# Nanobody edits against the transcriptional regulatory protein ZraR

The target was ZraR from *Labilithrix luteola*.

Target sequence: MAPVVCVIDDDASVRDSLVRLLGSAGFAAEAFSTAESFLTAEVRWRAVCLVVDLMMPSMTGPQLQDVLAAEGAGLPLIFISGQPREEIREGVMRAGAVAYLAKPLVADELLEIVAYIVGGLGADR

Starting nanobody, numbered sequentially along the chain: EVQLVESGGGVVQPGGSLRLSCVASRINVDGQIIAWYRQTPGNQRDWLATIASRGSNDYADSVKGRFTVSRDNAKNTVYLQMNSLRPEDTALYYCRDLVGGYWGQGTLVTVSS

All structures and binding effects described here came from computation rather than experiment.

## Arg54 to Lys, Asp58 to Asn, Arg96 to Gly and Val99 to Ile

These edits to CDR2 and CDR3 were predicted to destabilize the complex greatly. In the parent, Arg54 and Asp58 formed salt bridges with target Glu112 and Arg89, respectively, while Arg96 and Val99 only grazed the target. A neutral Asn cannot keep such a bridge, but the candidate had no reliable binding pose from which to assign blame.

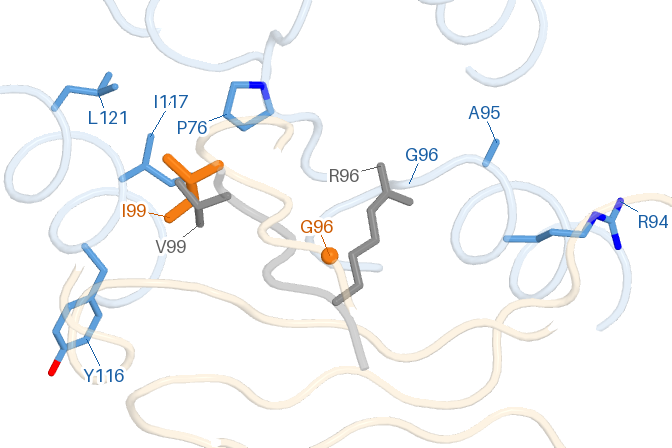
Val99 to Ile and Arg96 to Gly near target Pro76, Arg94 to Gly96 and Ile117, with old side chains gray, new ones orange and target residues blue. Only one of the repeated predictions is pictured each time, with dashes for its possible hydrogen bonds; the text counts only contacts that most of the models share.

## Ile27 to Asn, Thr50 to Ile and Arg96 to Phe

With one edit in each CDR, the predicted effect was strongly negative. In the parent, Ile27 had no steady target contact, Thr50 brushed target Met93 and Val98, and Arg96 brushed target Arg94, Ala95 and Gly96. These light contacts did not explain the result, and the candidate could not be placed with confidence.

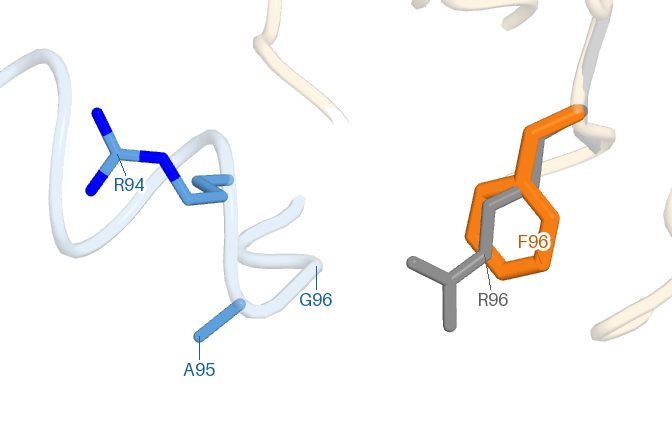
Arg96 to Phe, overlaid on the parent's pose, near target Arg94, Ala95 and Gly96.

## Ile27 to Asn, Gly31 to Leu, Arg96 to Lys and Leu98 to Phe

This candidate, edited in CDR1 and CDR3, was predicted to destabilize the complex severely. No dependable pose emerged. The parent's Gly31 lay lightly against target Tyr116, and its Leu98 packed against target Val98, where a rigid ring may have fitted poorly. Keeping a positive charge at binder position 96 was not enough in this combination.

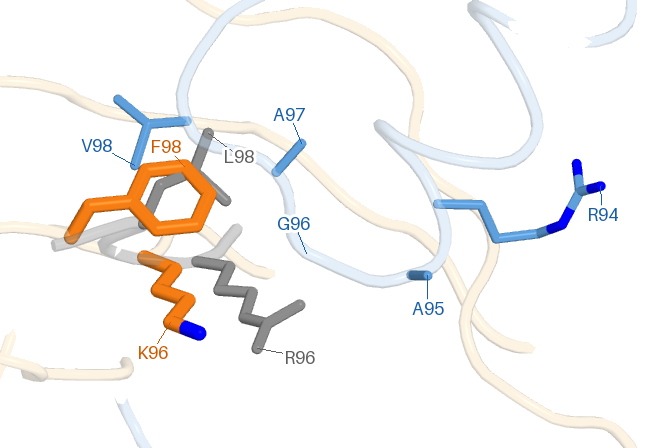
Leu98 to Phe and Arg96 to Lys beside target residues Arg94 to Val98.

## Arg54 to Lys, Arg96 to Asn and Leu98 to Arg

The predicted effect of these CDR2 and CDR3 edits was large and negative. Again the pose was uncertain. Arg98 put a charge where Leu had met the nonpolar target Val98, and Lys54 altered the partner of target Glu112. Every candidate so far had also replaced Arg96, suggesting that it might support the nanobody's own structure.

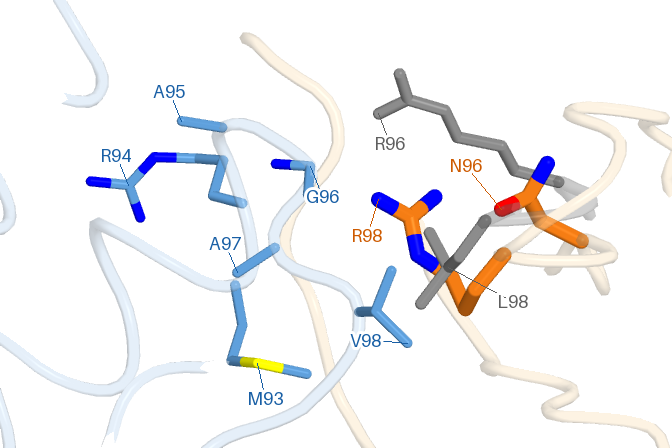
Leu98 to Arg and Arg96 to Asn beside target residues Met93 to Val98.

## Ser56 to Asp

Changing Ser56 to Asp in CDR2 was predicted to destabilize the complex. Ser56 had just reached target Glu109, whereas Asp56 made no steady contact. Repulsion between the two carboxylates was a likely cause.

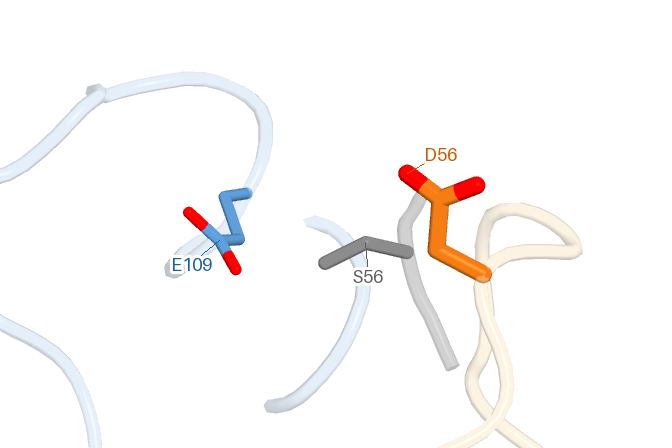
Ser56 to Asp near target Glu109.

## Ile33 to Ser, Ser53 to Phe and Arg96 to Ile

For these edits across all three CDRs, the predicted effect was sharply negative. The parent's Ile33 packed against target Val98, and its Ser53 against target Tyr116. Shrinking the first, enlarging the second or removing Arg96 could each have contributed, but no trustworthy pose was available to distinguish them.

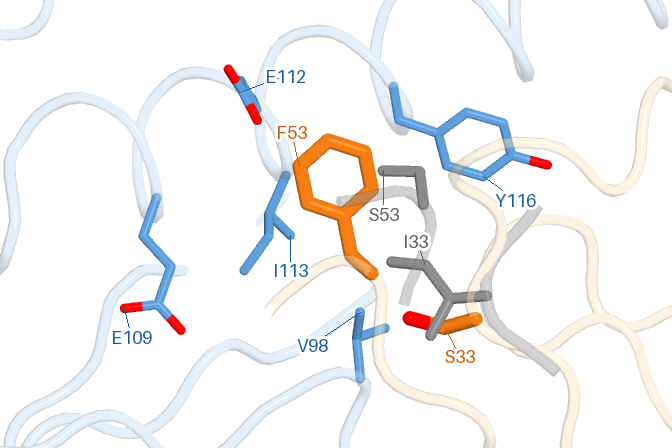
Ser53 to Phe and Ile33 to Ser near target Val98, Glu112 and Tyr116.

## Gly31 to Arg

Changing Gly31 to Arg in CDR1 was predicted to stabilize the complex, and this candidate became the parent. Gly31 had brushed target Tyr116, and Arg31 brushed target Gly120 as well. So small a gain in contact explained little, although a positive charge may have suited the acidic residues in this region of the target.

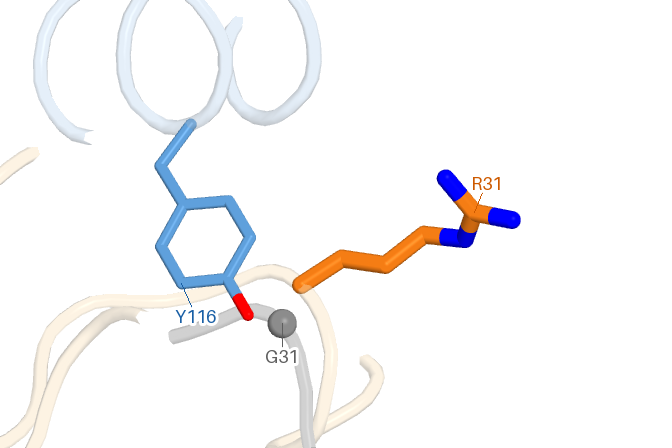
Gly31 to Arg near target Tyr116.

## Thr50 to Tyr, Ala52 to Tyr, Arg54 to Asn and Asp58 to Glu

Together, these CDR2 edits had a strongly negative predicted effect. The candidate lacked a credible pose. In the parent, Thr50 sat lightly against target Met93 and Val98, Ala52 against Tyr116, and Arg54 against Glu112 and Tyr116. Two new aromatic rings may have crowded this surface, and the longer Glu58 may have disturbed the salt bridge to target Arg89.

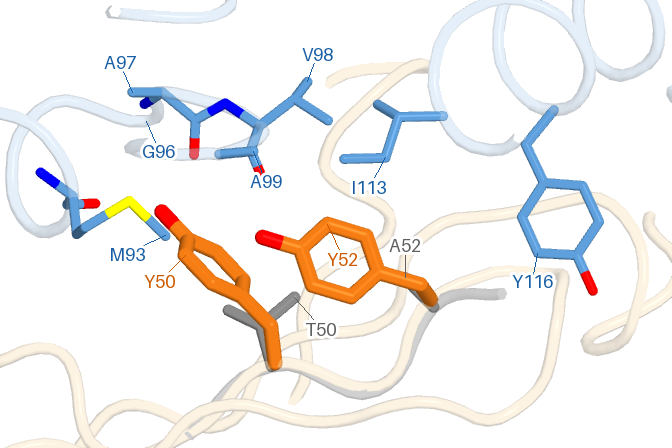
Thr50 to Tyr and Ala52 to Tyr, overlaid on the parent's pose, near target Met93, Val98, Ile113 and Tyr116.

## Gln32 to Arg, Ser53 to Gly, Ser56 to Arg and Val99 to Ile

These edits, spanning the three CDRs, were predicted to stabilize the complex and were all carried forward. Arg32 kept the hydrogen bond that Gln had made to the backbone of target Gly120 and added a salt bridge to target Asp124. Arg56 packed against target Glu109 and Ile113 and formed a salt bridge with Glu109, supplying the complementary charge that Asp56 had lacked. The larger Ile99 extended the packing of Val from target Ile117 to Gly120 and Leu121.

Gly53 gave up the hydrogen bond from Ser to target Glu112, along with close packing on Glu112 and Tyr116, and framework Asp61 lost its salt bridge to target Arg89. The gains apparently outweighed these losses, but no edit could be credited alone.

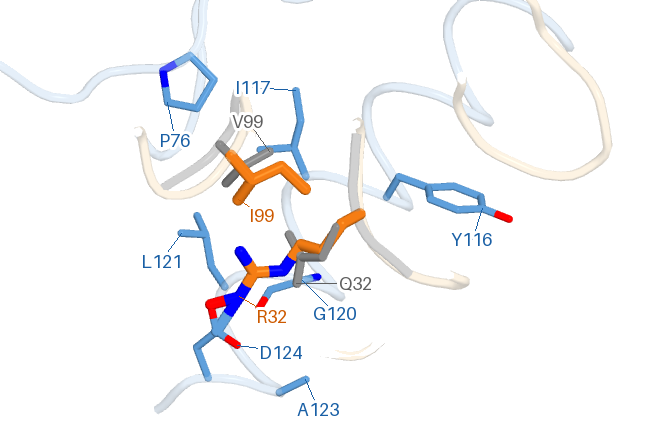
Val99 to Ile and Gln32 to Arg near target Ile117, Gly120, Leu121 and Asp124.

## Arg31 to Met, Ile33 to Val, Gly53 to Asn and Asp58 to Gly

A large destabilization was predicted for these CDR1 and CDR2 edits. The pose was unresolved. The candidate gave up the favorable Arg31, shortened the side chain that had packed against target Val98 and Tyr116, and removed the carboxylate paired with target Arg89. Any of these, or the added bulk of Asn53, could have mattered.

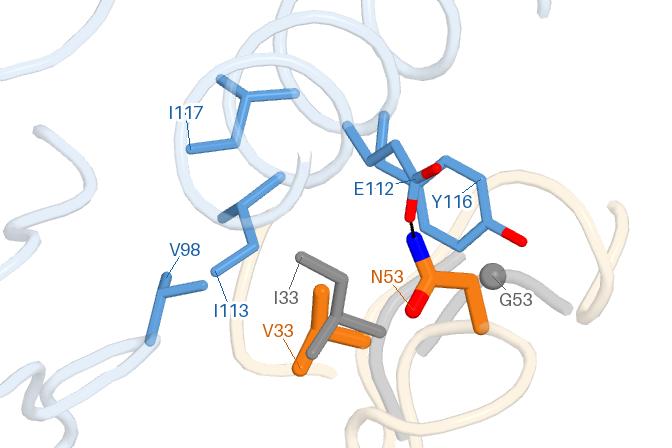
Ile33 to Val and Gly53 to Asn near target Val98, Glu112 and Tyr116.

## Gly53 to Pro

The predicted effect of Gly53 to Pro in CDR2 was neutral, and the parent was retained. Pro53 packed against target Tyr116, which Gly had only grazed, and binder Leu98 gained packing against target Gly96. In apparent exchange, binder Ile33 lost its packing on Tyr116, and the backbones of binder Asp30 and Arg54 lost hydrogen bonds to target Tyr116 and Glu112, respectively.

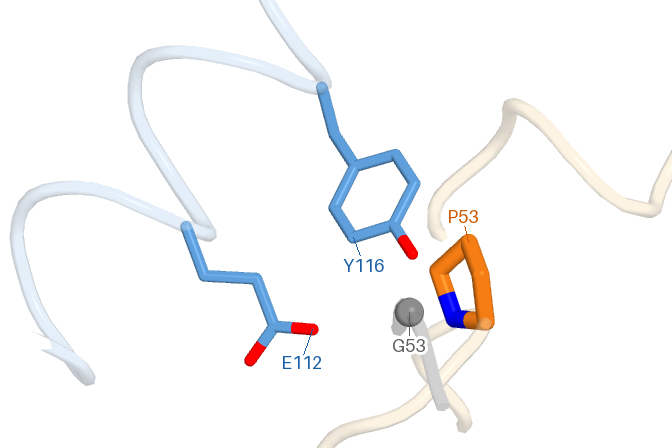
Gly53 to Pro near target Glu112 and Tyr116.

## Ala52 to Thr, Arg54 to Ser and Gly100 to Lys

The predicted effect of these CDR2 and CDR3 edits was positive, and the candidate became the parent. Arg54 had hydrogen-bonded to target Glu112 through its backbone, whereas Ser54 bonded to Glu112 and, through its backbone, to target Tyr116. Lys100 packed against target Leu121, presumably using its long aliphatic stem, where Gly had made no steady contact. Neither Ala52 nor Thr52 engaged the target consistently.

Elsewhere, binder Arg56 traded packing on target Ile113 for a salt bridge with Glu112, and binder Asp61 regained its bridge to target Arg89. Binder Asp30 lost its backbone hydrogen bond to Tyr116.

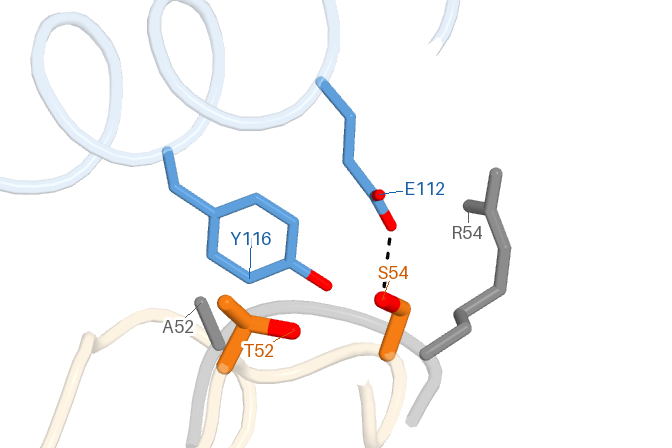
Arg54 to Ser and Ala52 to Thr near target Glu112 and Tyr116.

## Asp30 to Ser

Changing Asp30 to Ser in CDR1 was predicted to leave stability about the same, and it was not adopted. Both residues only skimmed target Tyr116. Binder Arg56 lost its salt bridge to target Glu112 without an evident net cost.

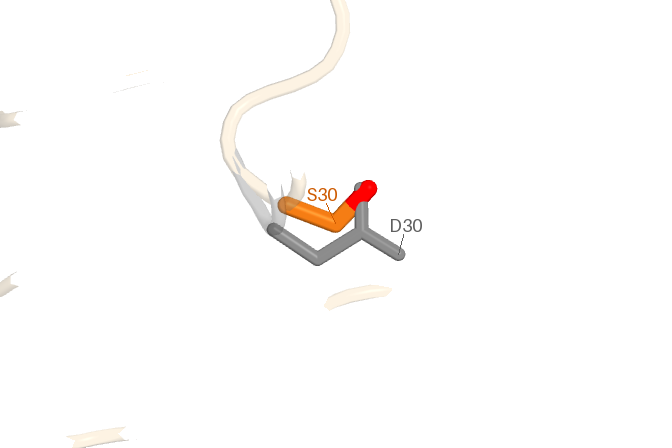
Asp30 to Ser, with no target residue close enough to be drawn.

## Asn28 to Thr, Lys100 to Gly and Gly101 to Gln

These CDR1 and CDR3 edits were predicted to destabilize the complex. Position 28 made no steady contact before or after, and Gln101 gained only a light touch on target Gly74 and Gly96. The clearest loss, and a plausible cause, was the packing of Lys100 against target Leu121.

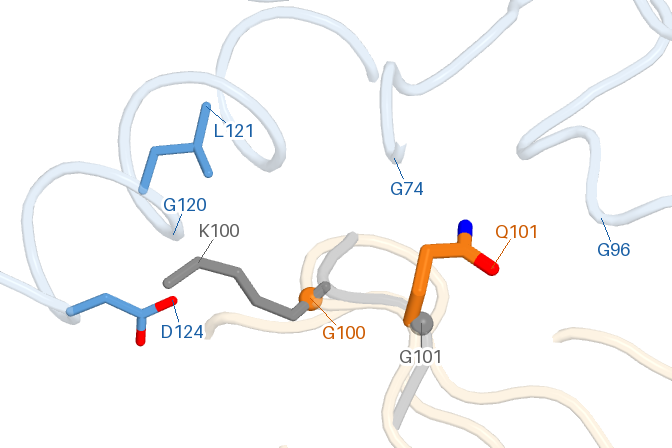
Lys100 to Gly and Gly101 to Gln near target Gly74, Gly96 and Leu121.

## Arg31 to Tyr, Arg56 to His, Arg96 to Lys and Leu98 to Gln

With all three CDRs edited, the predicted effect was strongly negative. The shorter, largely neutral His56 lost the salt bridges to target Glu109 and Glu112. Gln98 exchanged nonpolar packing on target Val98 for a hydrogen bond to the backbone of target Ala97. Tyr31 and Lys96 touched the target only lightly, as both Arg residues had. Packing was also lost between binder Tyr37 and target Arg94, and between binder Ile99 and target Gly120 and Leu121, suggesting a broadly loosened interface.

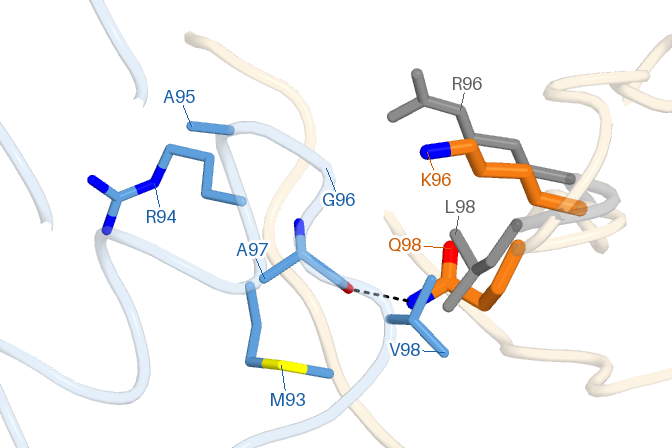
Leu98 to Gln and Arg96 to Lys beside target residues Met93 to Val98.

## Arg32 to Tyr, Gly53 to Arg and Ile99 to Arg

This candidate, with an edit in each CDR, was predicted to destabilize the complex greatly. Tyr32 hydrogen-bonded to target Asp124 and Tyr116, but lost the salt bridge to Asp124 and the bond to target Gly120. Arg99 bonded to the backbone of Tyr116 and Gly120 but no longer packed against target Ile117 or Leu121. Arg53, like Gly, merely grazed Tyr116, and binder Ser54 and Asp61 lost backbone hydrogen bonds to target Tyr116 and Glu86, respectively. The new polar contacts seemed a poor substitute for charge pairing and nonpolar packing.

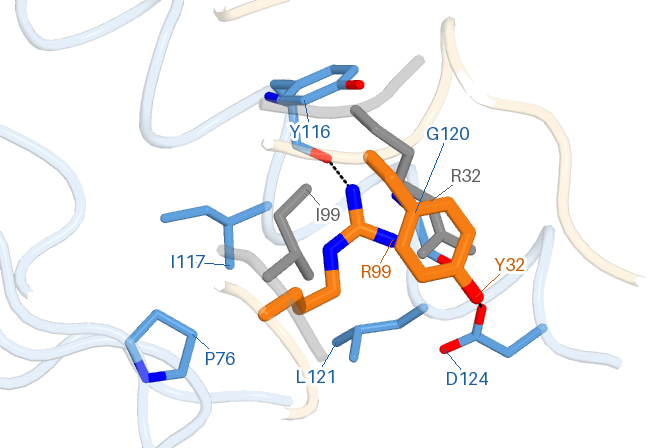
Ile99 to Arg and Arg32 to Tyr near target Tyr116, Ile117, Gly120, Leu121 and Asp124.

## Lys100 to Gly

Alone, Lys100 to Gly in CDR3 had a negative predicted effect, so the parent was kept. Packing against target Leu121 disappeared, and the neighboring Ile99 lost its packing on target Ile117 and Gly120. New packing of binder Arg31 on target Ala123 and binder Leu98 on target Gly96 did not compensate. This isolated a contribution from Lys100, which may also have held Ile99 in place.

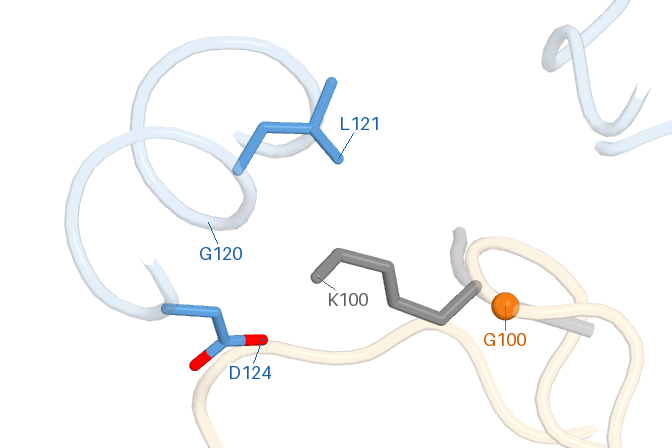
Lys100 to Gly near target Gly120, Leu121 and Asp124.

## Resulting design

The best design carried Arg31, Arg32, Thr52, Gly53, Ser54, Arg56, Ile99 and Lys100. It was predicted to form a far more stable complex than the starting nanobody, with a confidently modelled interface.

Final sequence: EVQLVESGGGVVQPGGSLRLSCVASRINVDRRIIAWYRQTPGNQRDWLATITGSGRNDYADSVKGRFTVSRDNAKNTVYLQMNSLRPEDTALYYCRDLIKGYWGQGTLVTVSS

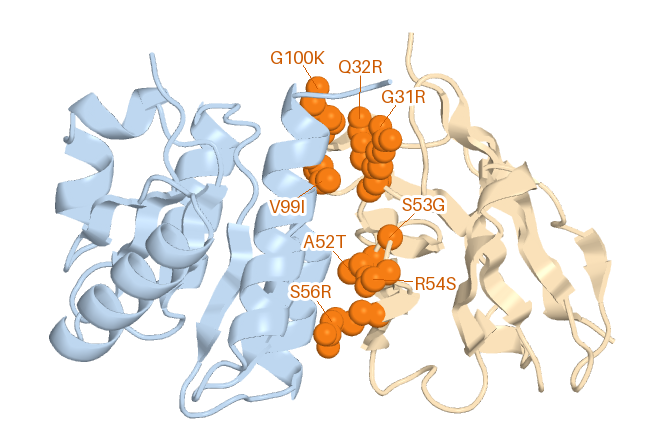
The final complex, with the target pale blue, the binder pale orange and side chains that differ from the start as orange spheres.

## What the predictions favored

Along the target's C-terminal helix and tail, the predictions favored positive charges facing acidic residues: binder Arg56 for Glu109 and Glu112, and binder Arg32 for Asp124. Binder Ser54 added hydrogen bonds, and Arg31 helped despite little contact. Nonpolar surfaces were best met by aliphatic side chains, with binder Ile33 on Val98 and Tyr116, Leu98 on Val98, Ile99 on Ile117, Gly120 and Leu121, and Lys100 on Leu121.

Around target Arg89 to Arg94, the favored design kept its original contacts. Binder Tyr37, Gln44 and Trp47 supplied packing, Asp46 paired with Arg94, and Asp58 and Asp61 paired with Arg89. Of these, only Asp58 was varied.

The predictions argued against Asp at binder position 56 and Gly at 100. They also disfavored every candidate that replaced binder Ile33, Asp58, Arg96 or Leu98, enlarged Thr50, or put a charge at position 99, although none of those edits was tested alone.